Side-chain replacements in a nanobody directed at a Streptomyces cold shock domain

The target was a cold shock domain-containing protein from Streptomyces, possibly represented here by just one domain. The site comprised strands bearing hydrophobic side chains, flanked by loops with charged residues. No experiments were used: all structures and effects on binding were computational predictions.

Target sequence: MPNTRTTSGTVLWRSPRGEFGLITPDGDGQPDLFVHRCDMATEPGAGQPAEGDAVVYELCDSARGPWARNVRKRD

Starting nanobody sequence: QVQLQESGGGLVQPGGSLRLSCIASGRTSSLEVMGWFRQVPGKERTFVSGIYLSDDDTYYVNSVKGRFTISRDRAKNTVYLQMNSLKPEDTAVYYCAALDGYYNRAYWGQGTQVTVSS

Structure prediction before any mutation:
């Protein structure tokens, strides 16, 4: 898929209601990504990624710019 | 794109107050959250307070609850952070953030310094 790649980052923030998060991508100069709950994976027994977690995700190109999907804990 | 301009930082004594302002301009119609993060040199930015633009619901990190109040002026596209009972641990650069649900990205201001010391 030329418009999708797996990459990594860190969860900077999760909203208190759980519907949003912010990811700081690994790598200099990349803009922080705003993600919705539906793009975060729920791990059995661990739940969704939390603030400070290292994550991997699929970065998809779109007409609206890159967006992160399937955000899940690394490790 | 969205531009953010913070103001209102400064030097105050412990127990003092400051009011930060953040004016948003540009393509603001798809913003979902505006708020404040802060950063101490050598550390990552941390969340302070936010406001959901859909319903004006507000929220705060526990360490500032009861001391800080976020609000906004819809007509001016401006968000305020009233900071009361300031403590030395509140010393940081405060960044305004605007979170865009259509473009899936965060926009940041350039920051305003808040220093709390005797």
């Amino acid at each position: 898929m030329p418009n999708t790649r797996t990459t990594s980052g860190t969860v900077l923030w999760r909203s208190p209601r759980g519907e949003f998060g912010l990811i700081t991508p690994d790598g200099d100069g990349q803009p922080d990504l705003f993600v919705h709950r539906c793009d975060m994976a729920t791990e059995p027994g661990a739940g969704q990624p939390a603030e400070g977690d290292a994550v991997v995700y699929e970065l998809c190109d779109s007409a609206r710019g890159p967006w992160a999907r399937n955000v899940r804990k690394r490790d | 794109q969205v531009q953010l301009q913070e103001s209102g930082g400064g030097l105050v004594q412990p127990g003092g107050s400051l009011r930060l302002s953040c004016i948003a301009s540009g393509r603001t119609s798809s913003l979902e959250v505006m708020g404040w993060f802060r950063q101490v040199p050598g550390k990552e930015r941390t969340f302070v307070s936010g406001i959901y633009l859909s319903d004006d619901d507000t929220y705060y990190v526990n360490s500032v609850k009861g001391r800080f109040t976020i609000s906004r002026d819809r007509a001016k596209n401006t968000v305020y952070l009233q900071m009361n009972s300031l403590k030395p641990e509140d010393t940081a650069v405060y960044y305004c953030a605007a979170l865009d649900g259509y473009y899936n990205r965060a926009y940041w201001g350039q920051g305003t310094q808040v220093t709390v010391s005797s």

Numbering is sequential along each chain and follows no antibody scheme. At the outset, the binder's framework and CDR3 covered target Trp13 and Leu22, CDR1 met Phe20 and Phe34, and CDR2 lay against the Arg17 loop. Every replacement was made in the binder, on the best design so far.

1. The replacement Tyr59Leu altered a CDR2 residue that had packed against target Trp13 and Pro16. Once it was introduced, the nanobody was predicted to bind neither more tightly nor more weakly, and it was not kept. Leucine held Pro16 but lost Trp13, suggesting that this ring contact was dispensable.

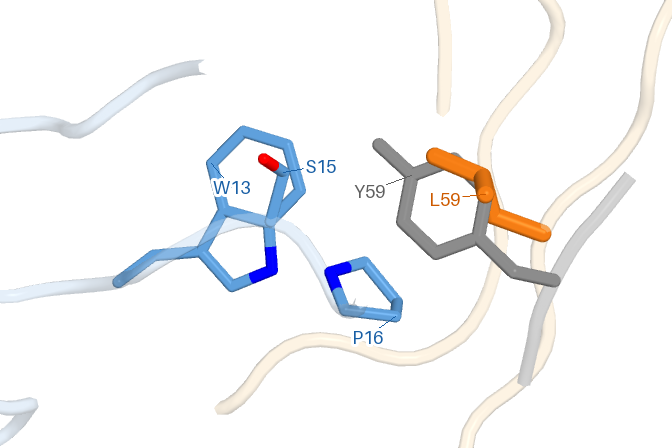
Tyr59Leu near target Trp13, Ser15 and Pro16, with the old side chain in gray, the new one in orange and target residues in blue. Each close-up shows one of several predicted models, with close polar atoms joined by dashes; the description keeps to bonds found in a majority of the models.

2. Leu99Ile concerned a CDR3 side chain set among target Trp13, Leu22 and Phe34. Predicted binding held steady, and Leu99 stayed. Isoleucine preserved all three contacts and added target Phe20, while other contacts were gained and lost nearby. This hydrophobic patch apparently accepted either isomer.

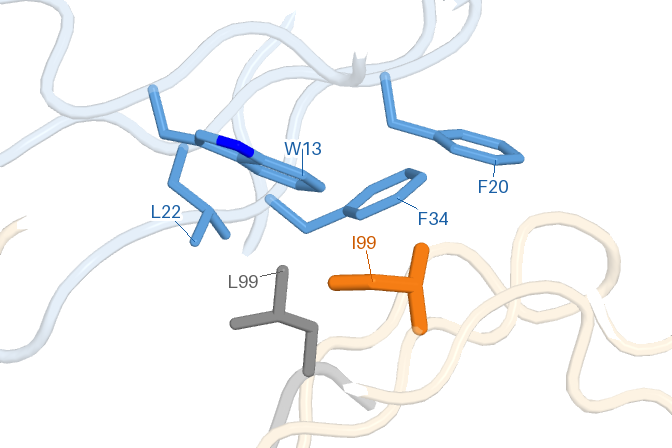
Leu99Ile with target Trp13, Phe20, Leu22 and Phe34.

3. Val33Lys in CDR1 was combined with Tyr103Arg in CDR3; the original residues had rested on target Phe20 and Arg64, respectively. The prediction was a regression from the best design so far, and both were discarded. Lys33 lay against target Trp13 instead, and Arg103 only grazed Arg64 and Pro66. A charge among aromatic rings or two neighboring arginines could each have been costly, but their effects were not separated.

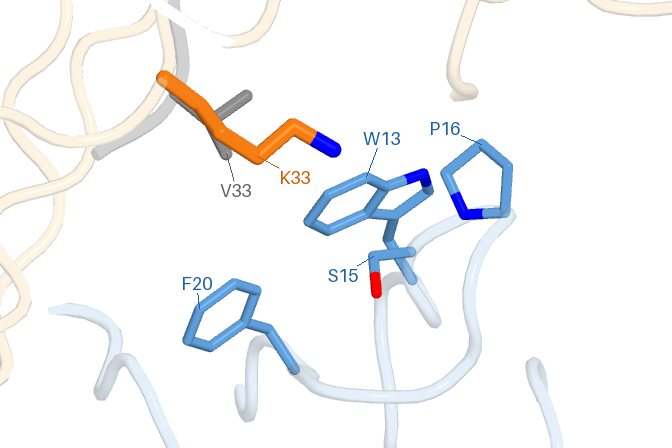
Val33Lys with target Trp13, Ser15, Pro16 and Phe20.

4. Leu31Val shortened a CDR1 residue with no steady target contact. It tended to improve modelled binding, and the variant became the best design so far. Valine made no steady contact either, so the interface offered no direct explanation, although an effect on loop shape was possible.

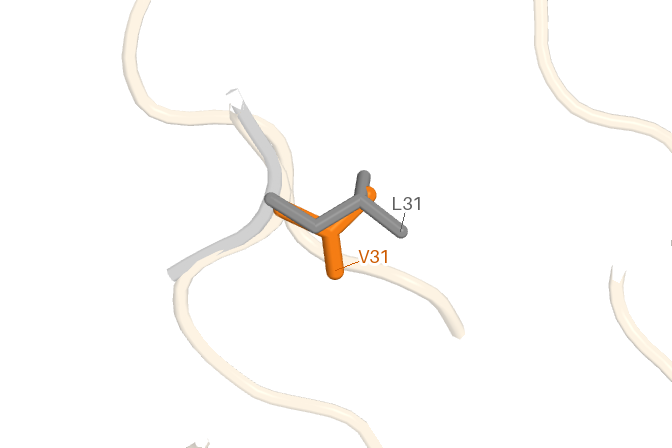
Leu31Val, with no target residue close enough to be drawn.

5. Asn104, in CDR3, formed a backbone-to-backbone hydrogen bond with target Phe34 and packed against Trp67. With Asn104Ile, the nanobody became a weaker predicted binder, and asparagine was retained. Isoleucine packed on Phe34, but the hydrogen bond and the Trp67 contact disappeared. The branched side chain may have disturbed the backbone alignment needed to pair with the target strand.

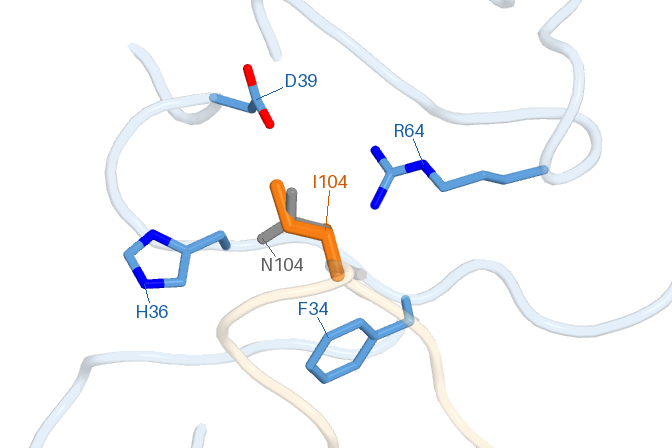
Asn104Ile with target Phe34, His36, Asp39 and Arg64, the old binder superimposed on the new pose.

6. Tyr102Asp placed an acid where a CDR3 ring had leaned on target Arg64. Computed binding was essentially unchanged, and the replacement was not adopted. Aspartate maintained the packing and added a salt bridge to Arg64. Such a pair may gain little, since both charges must shed water to form it.

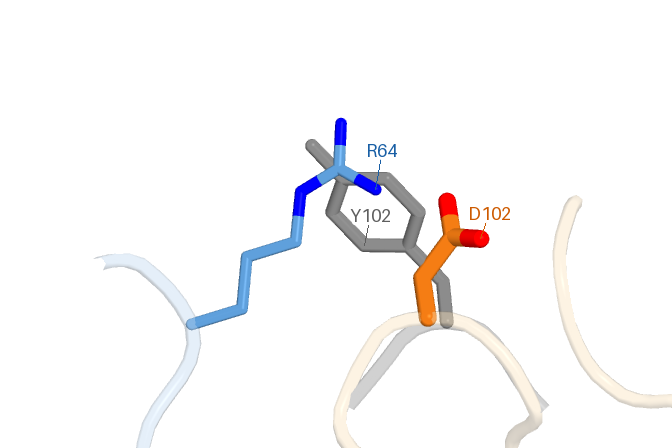
Tyr102Asp beside target Arg64.

7. The Arg105Gln variant changed a CDR3 residue that packed against target Pro31. It represented a step back in predicted binding and was set aside. Glutamine merely brushed target Pro31, Asp32, Phe34 and Pro66. Arginine's longer reach probably supported the proline contact, and its charge may have suited the nearby Asp32.

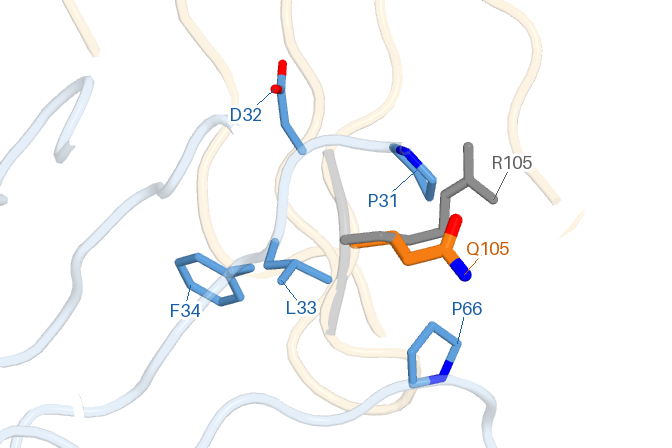
Arg105Gln with target Pro31, Asp32, Leu33, Phe34 and Pro66.

8. Glu32Thr and Tyr102Ser were made together, at a CDR1 residue touching target Phe20 and Phe34 and a CDR3 residue touching Arg64. The pair tended to leave predicted binding alone and was not carried forward. Thr32 retained both phenylalanines, whereas Ser102 scarcely reached Arg64. Unless opposing effects cancelled, neither original side chain was essential.

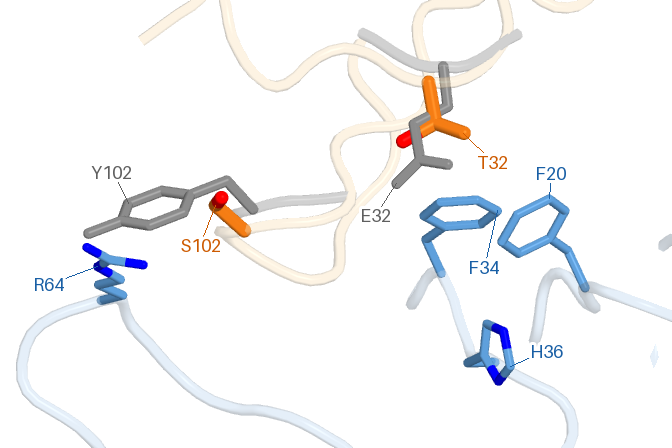
Glu32Thr and Tyr102Ser with target Phe20, Phe34, His36 and Arg64.

9. Leu99Trp enlarged the CDR3 residue lying among target Trp13, Leu22 and Phe34. After this replacement, binding was predicted to be far weaker, and leucine remained. The complex could not be modelled with confidence, so new contacts could not be assigned. A space that accepted leucine and isoleucine was probably too small for an indole ring.

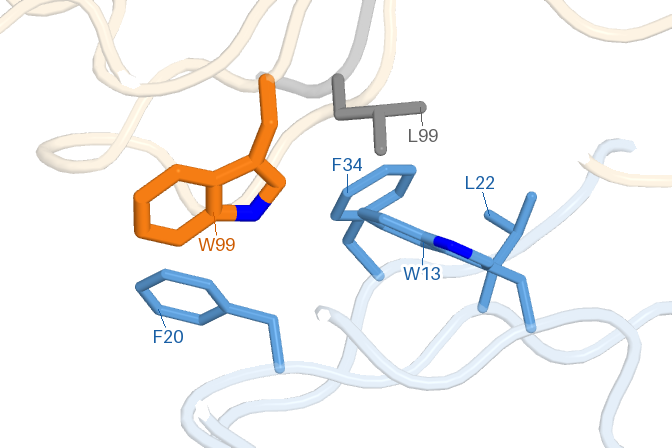
Leu99Trp with target Trp13, Phe20, Leu22 and Phe34.

10. Tyr102Glu put a longer acid in place of the CDR3 tyrosine on target Arg64. Modelled binding deteriorated relative to the best design so far, which stood. Like aspartate, glutamate packed against Arg64 and formed a salt bridge, while binder Trp108 lost its packing on target Asp32. These contacts did not clearly explain why the acids differed, but neither salt bridge brought a predicted benefit.

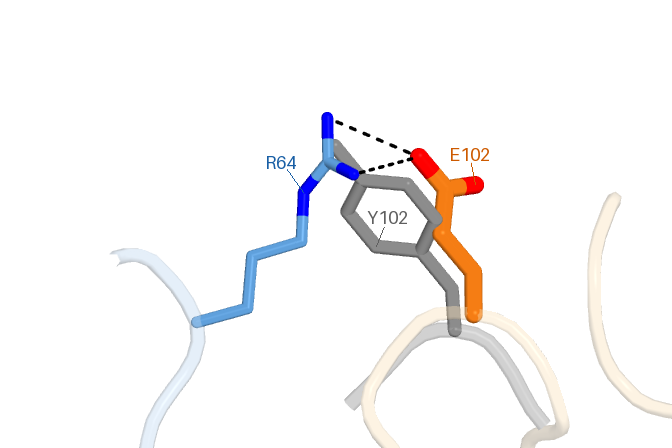
Tyr102Glu beside target Arg64.

11. Met34Val affected a CDR1 position without steady contact with the target. The computed result was an improvement, and the replacement joined Leu31Val in the best design so far. Val34 also stayed clear of the target, leaving the gain unexplained by contacts. This position usually points into the nanobody core, so valine may have changed how the loop was supported.

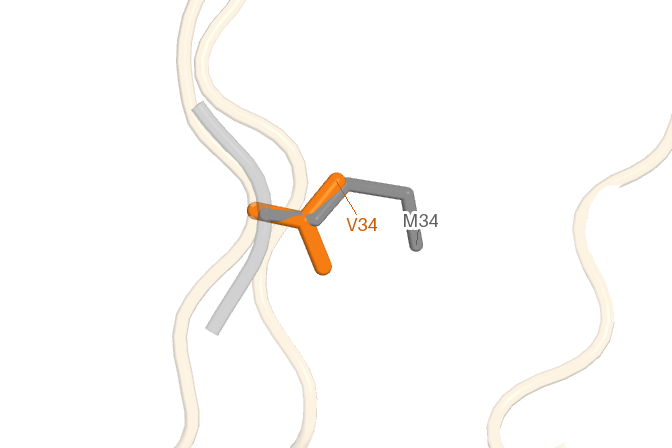
Met34Val, with no target residue near enough to be shown.

12. Arg105Ser removed most of the CDR3 side chain that rested on target Pro31. It greatly worsened predicted binding and was dropped. Serine made only glancing contact with target Asp32 and Phe34. Binder Ala106 lost its backbone hydrogen bond to Asp32, Asn104 left target Trp67, and Tyr52 left target Pro16. Together with the glutamine variant, this suggested that the long arginine helped seat CDR3.

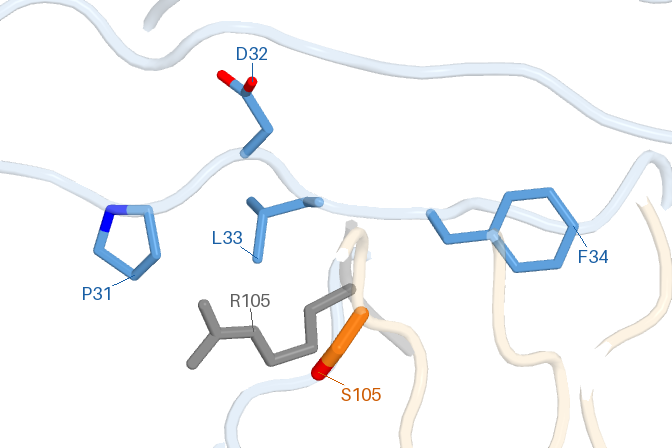
Arg105Ser with target Pro31, Asp32, Leu33 and Phe34.

13. Val33Ile added one carbon to a CDR1 residue that by then touched target Trp13 and Phe20. With it in place, the binder was predicted to be neither stronger nor weaker, and valine stayed. Isoleucine met the same two rings. Binder Tyr59 gained a hydrogen bond to target Arg17, but binder Phe37, Tyr52 and Trp108 each lost a packing contact, and the changes may have offset one another.

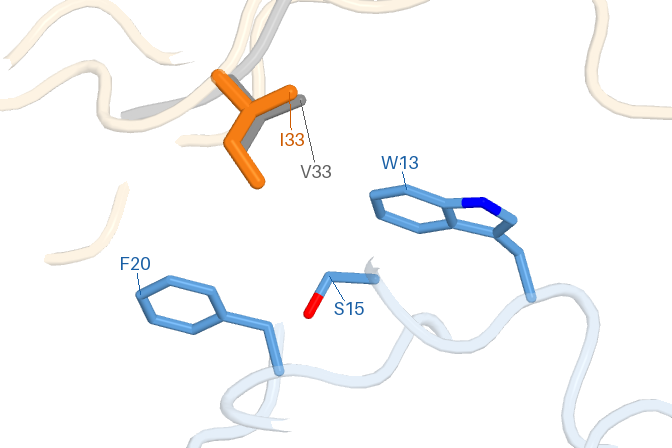
Val33Ile with target Trp13, Ser15 and Phe20.

14. Tyr103Asp exchanged the other CDR3 ring on target Arg64 for an acid. Predicted binding declined, and tyrosine was kept. Aspartate hardly reached target Arg64 or Pro66 and formed no salt bridge; binder Tyr59 picked up target Trp13, while Asn104 lost Trp67. Since arginine had also made poor contact from position 103, a broad ring seemed more useful there than either charge.

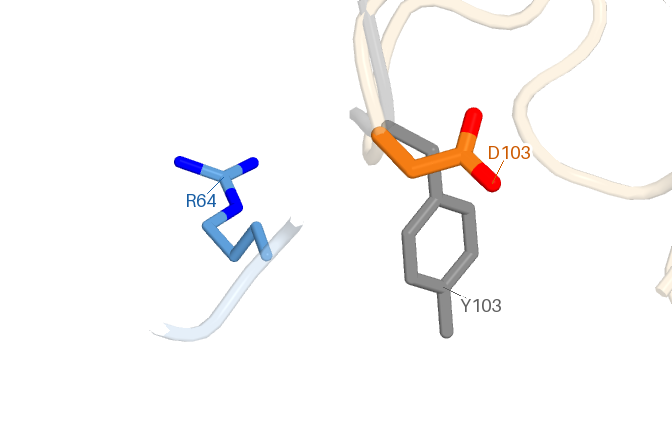
Tyr103Asp beside target Arg64.

15. Val33Ile was next paired with Tyr52Val. Val33 had touched target Trp13 and Phe20, while Tyr52, in CDR2, had packed on Ser15, Pro16, Arg17 and Phe20 and hydrogen-bonded to the Arg17 backbone. The prediction was an advance on the best design so far, and both replacements were adopted. Val52 only skimmed Phe20, but Ile33 now reached target Phe34 as well. Binder Glu32 traded its Phe20 packing for a hydrogen bond to target His36, and Tyr59 gained Trp13 and Ser15, although binder Asp55 lost its salt bridge to Arg17. Because Val33Ile alone had been neutral, the gain appeared to require Tyr52Val, by itself or in combination. Removing the large ring may have let its neighbors settle closer.

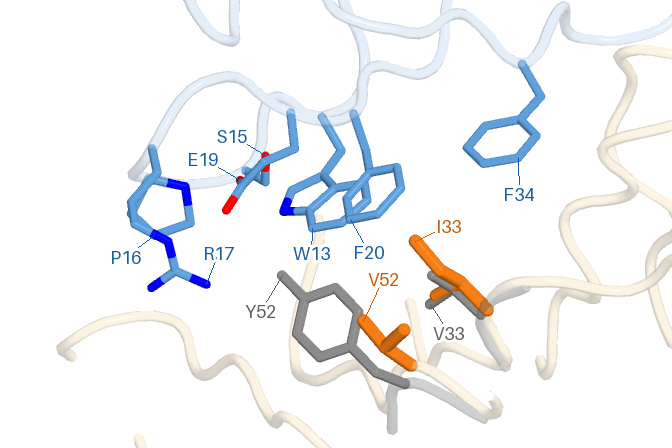
Val33Ile and Tyr52Val with target Trp13, Ser15, Pro16, Arg17, Glu19, Phe20 and Phe34.

16. Leu99Tyr and Asn104Glu altered two CDR3 residues, the first packed among target Trp13, Leu22 and Phe34, the second backbone-bonded to Phe34 and touching Trp67. Together they sharply worsened predicted binding, and neither was kept. No reliable binding arrangement emerged. Crowding at position 99 would have matched the tryptophan variant, but position 104 had also proved sensitive, so the loss could not be assigned to either.

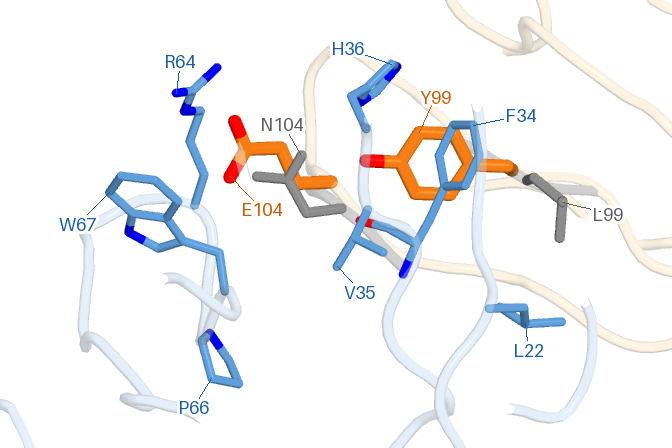
Leu99Tyr and Asn104Glu near target Leu22, Phe34, His36 and Trp67, the variant superimposed on the earlier design's pose.

17. Ala106Ser added a hydroxyl to a CDR3 residue that packed on target Leu22 and shared a backbone hydrogen bond with Asp32. Once it was made, the nanobody became a much weaker binder in the prediction, and alanine was retained. The binder shifted on the target, leaving serine in faint contact with Phe34 and Pro66. Binder Asn104 and Trp108 lost their hydrogen bonds to target Phe34 and Asp32, respectively, and Arg105 left Pro31. A polar group was probably ill suited to the close fit against Leu22.

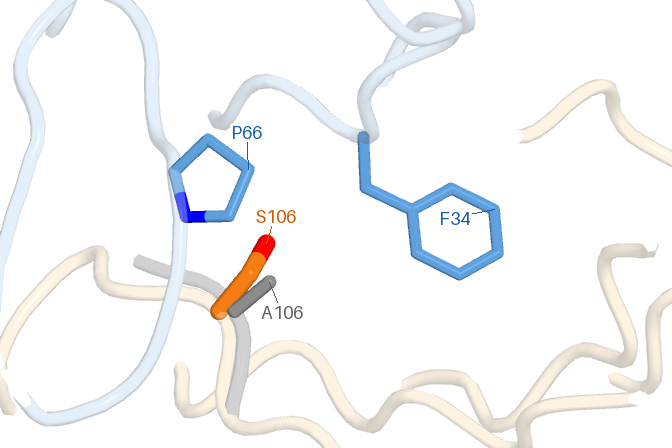
Ala106Ser with target Phe34 and Pro66, the old binder superimposed on the new pose.

The best design overall was variant 15, carrying Leu31Val, Val33Ile, Met34Val and Tyr52Val. It was predicted to bind far better than the starting nanobody, and its interface was modelled with confidence.

Final nanobody sequence: QVQLQESGGGLVQPGGSLRLSCIASGRTSSVEIVGWFRQVPGKERTFVSGIVLSDDDTYYVNSVKGRFTISRDRAKNTVYLQMNSLKPEDTAVYYCAALDGYYNRAYWGQGTQVTVSS

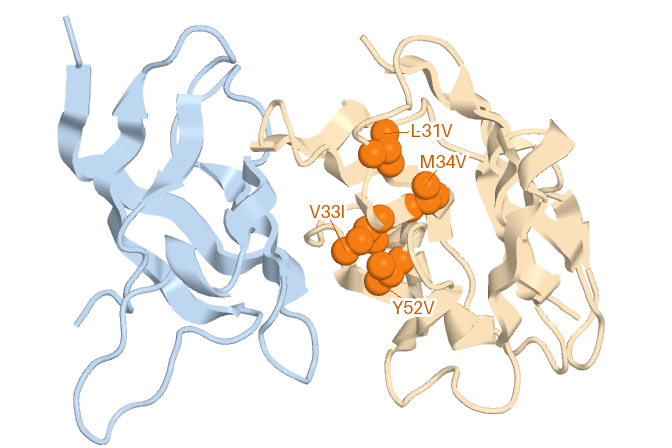
The final complex, with the target in pale blue, the binder in pale orange and side chains differing from the start as orange spheres.

Overall, the predictions favored close hydrophobic coverage of target Leu12, Trp13, Phe20, Leu22 and Phe34. Medium-sized aliphatic residues at binder positions 33 and 99 supplied it, together with framework Phe37, Phe47 and Trp108, which were never varied. Equally important was the CDR3 stretch whose backbone paired with target Asp32 and Phe34. There the predictions preferred asparagine at 104, a long arginine at 105 and a small, nonpolar alanine at 106, preceded by a tyrosine at 103 against target Arg64.

At the margins, binder Asp57 paired with target Arg17, and positions 32, 59 and 102 tolerated some change. Valine was favored at binder positions 31 and 34, away from the target, and at 52 when accompanied by Ile33. The predictions argued against a bulky ring at 99, a shorter side chain at 105, a hydroxyl at 106, and acids at 102 or 103 placed simply to match the charge of target Arg64.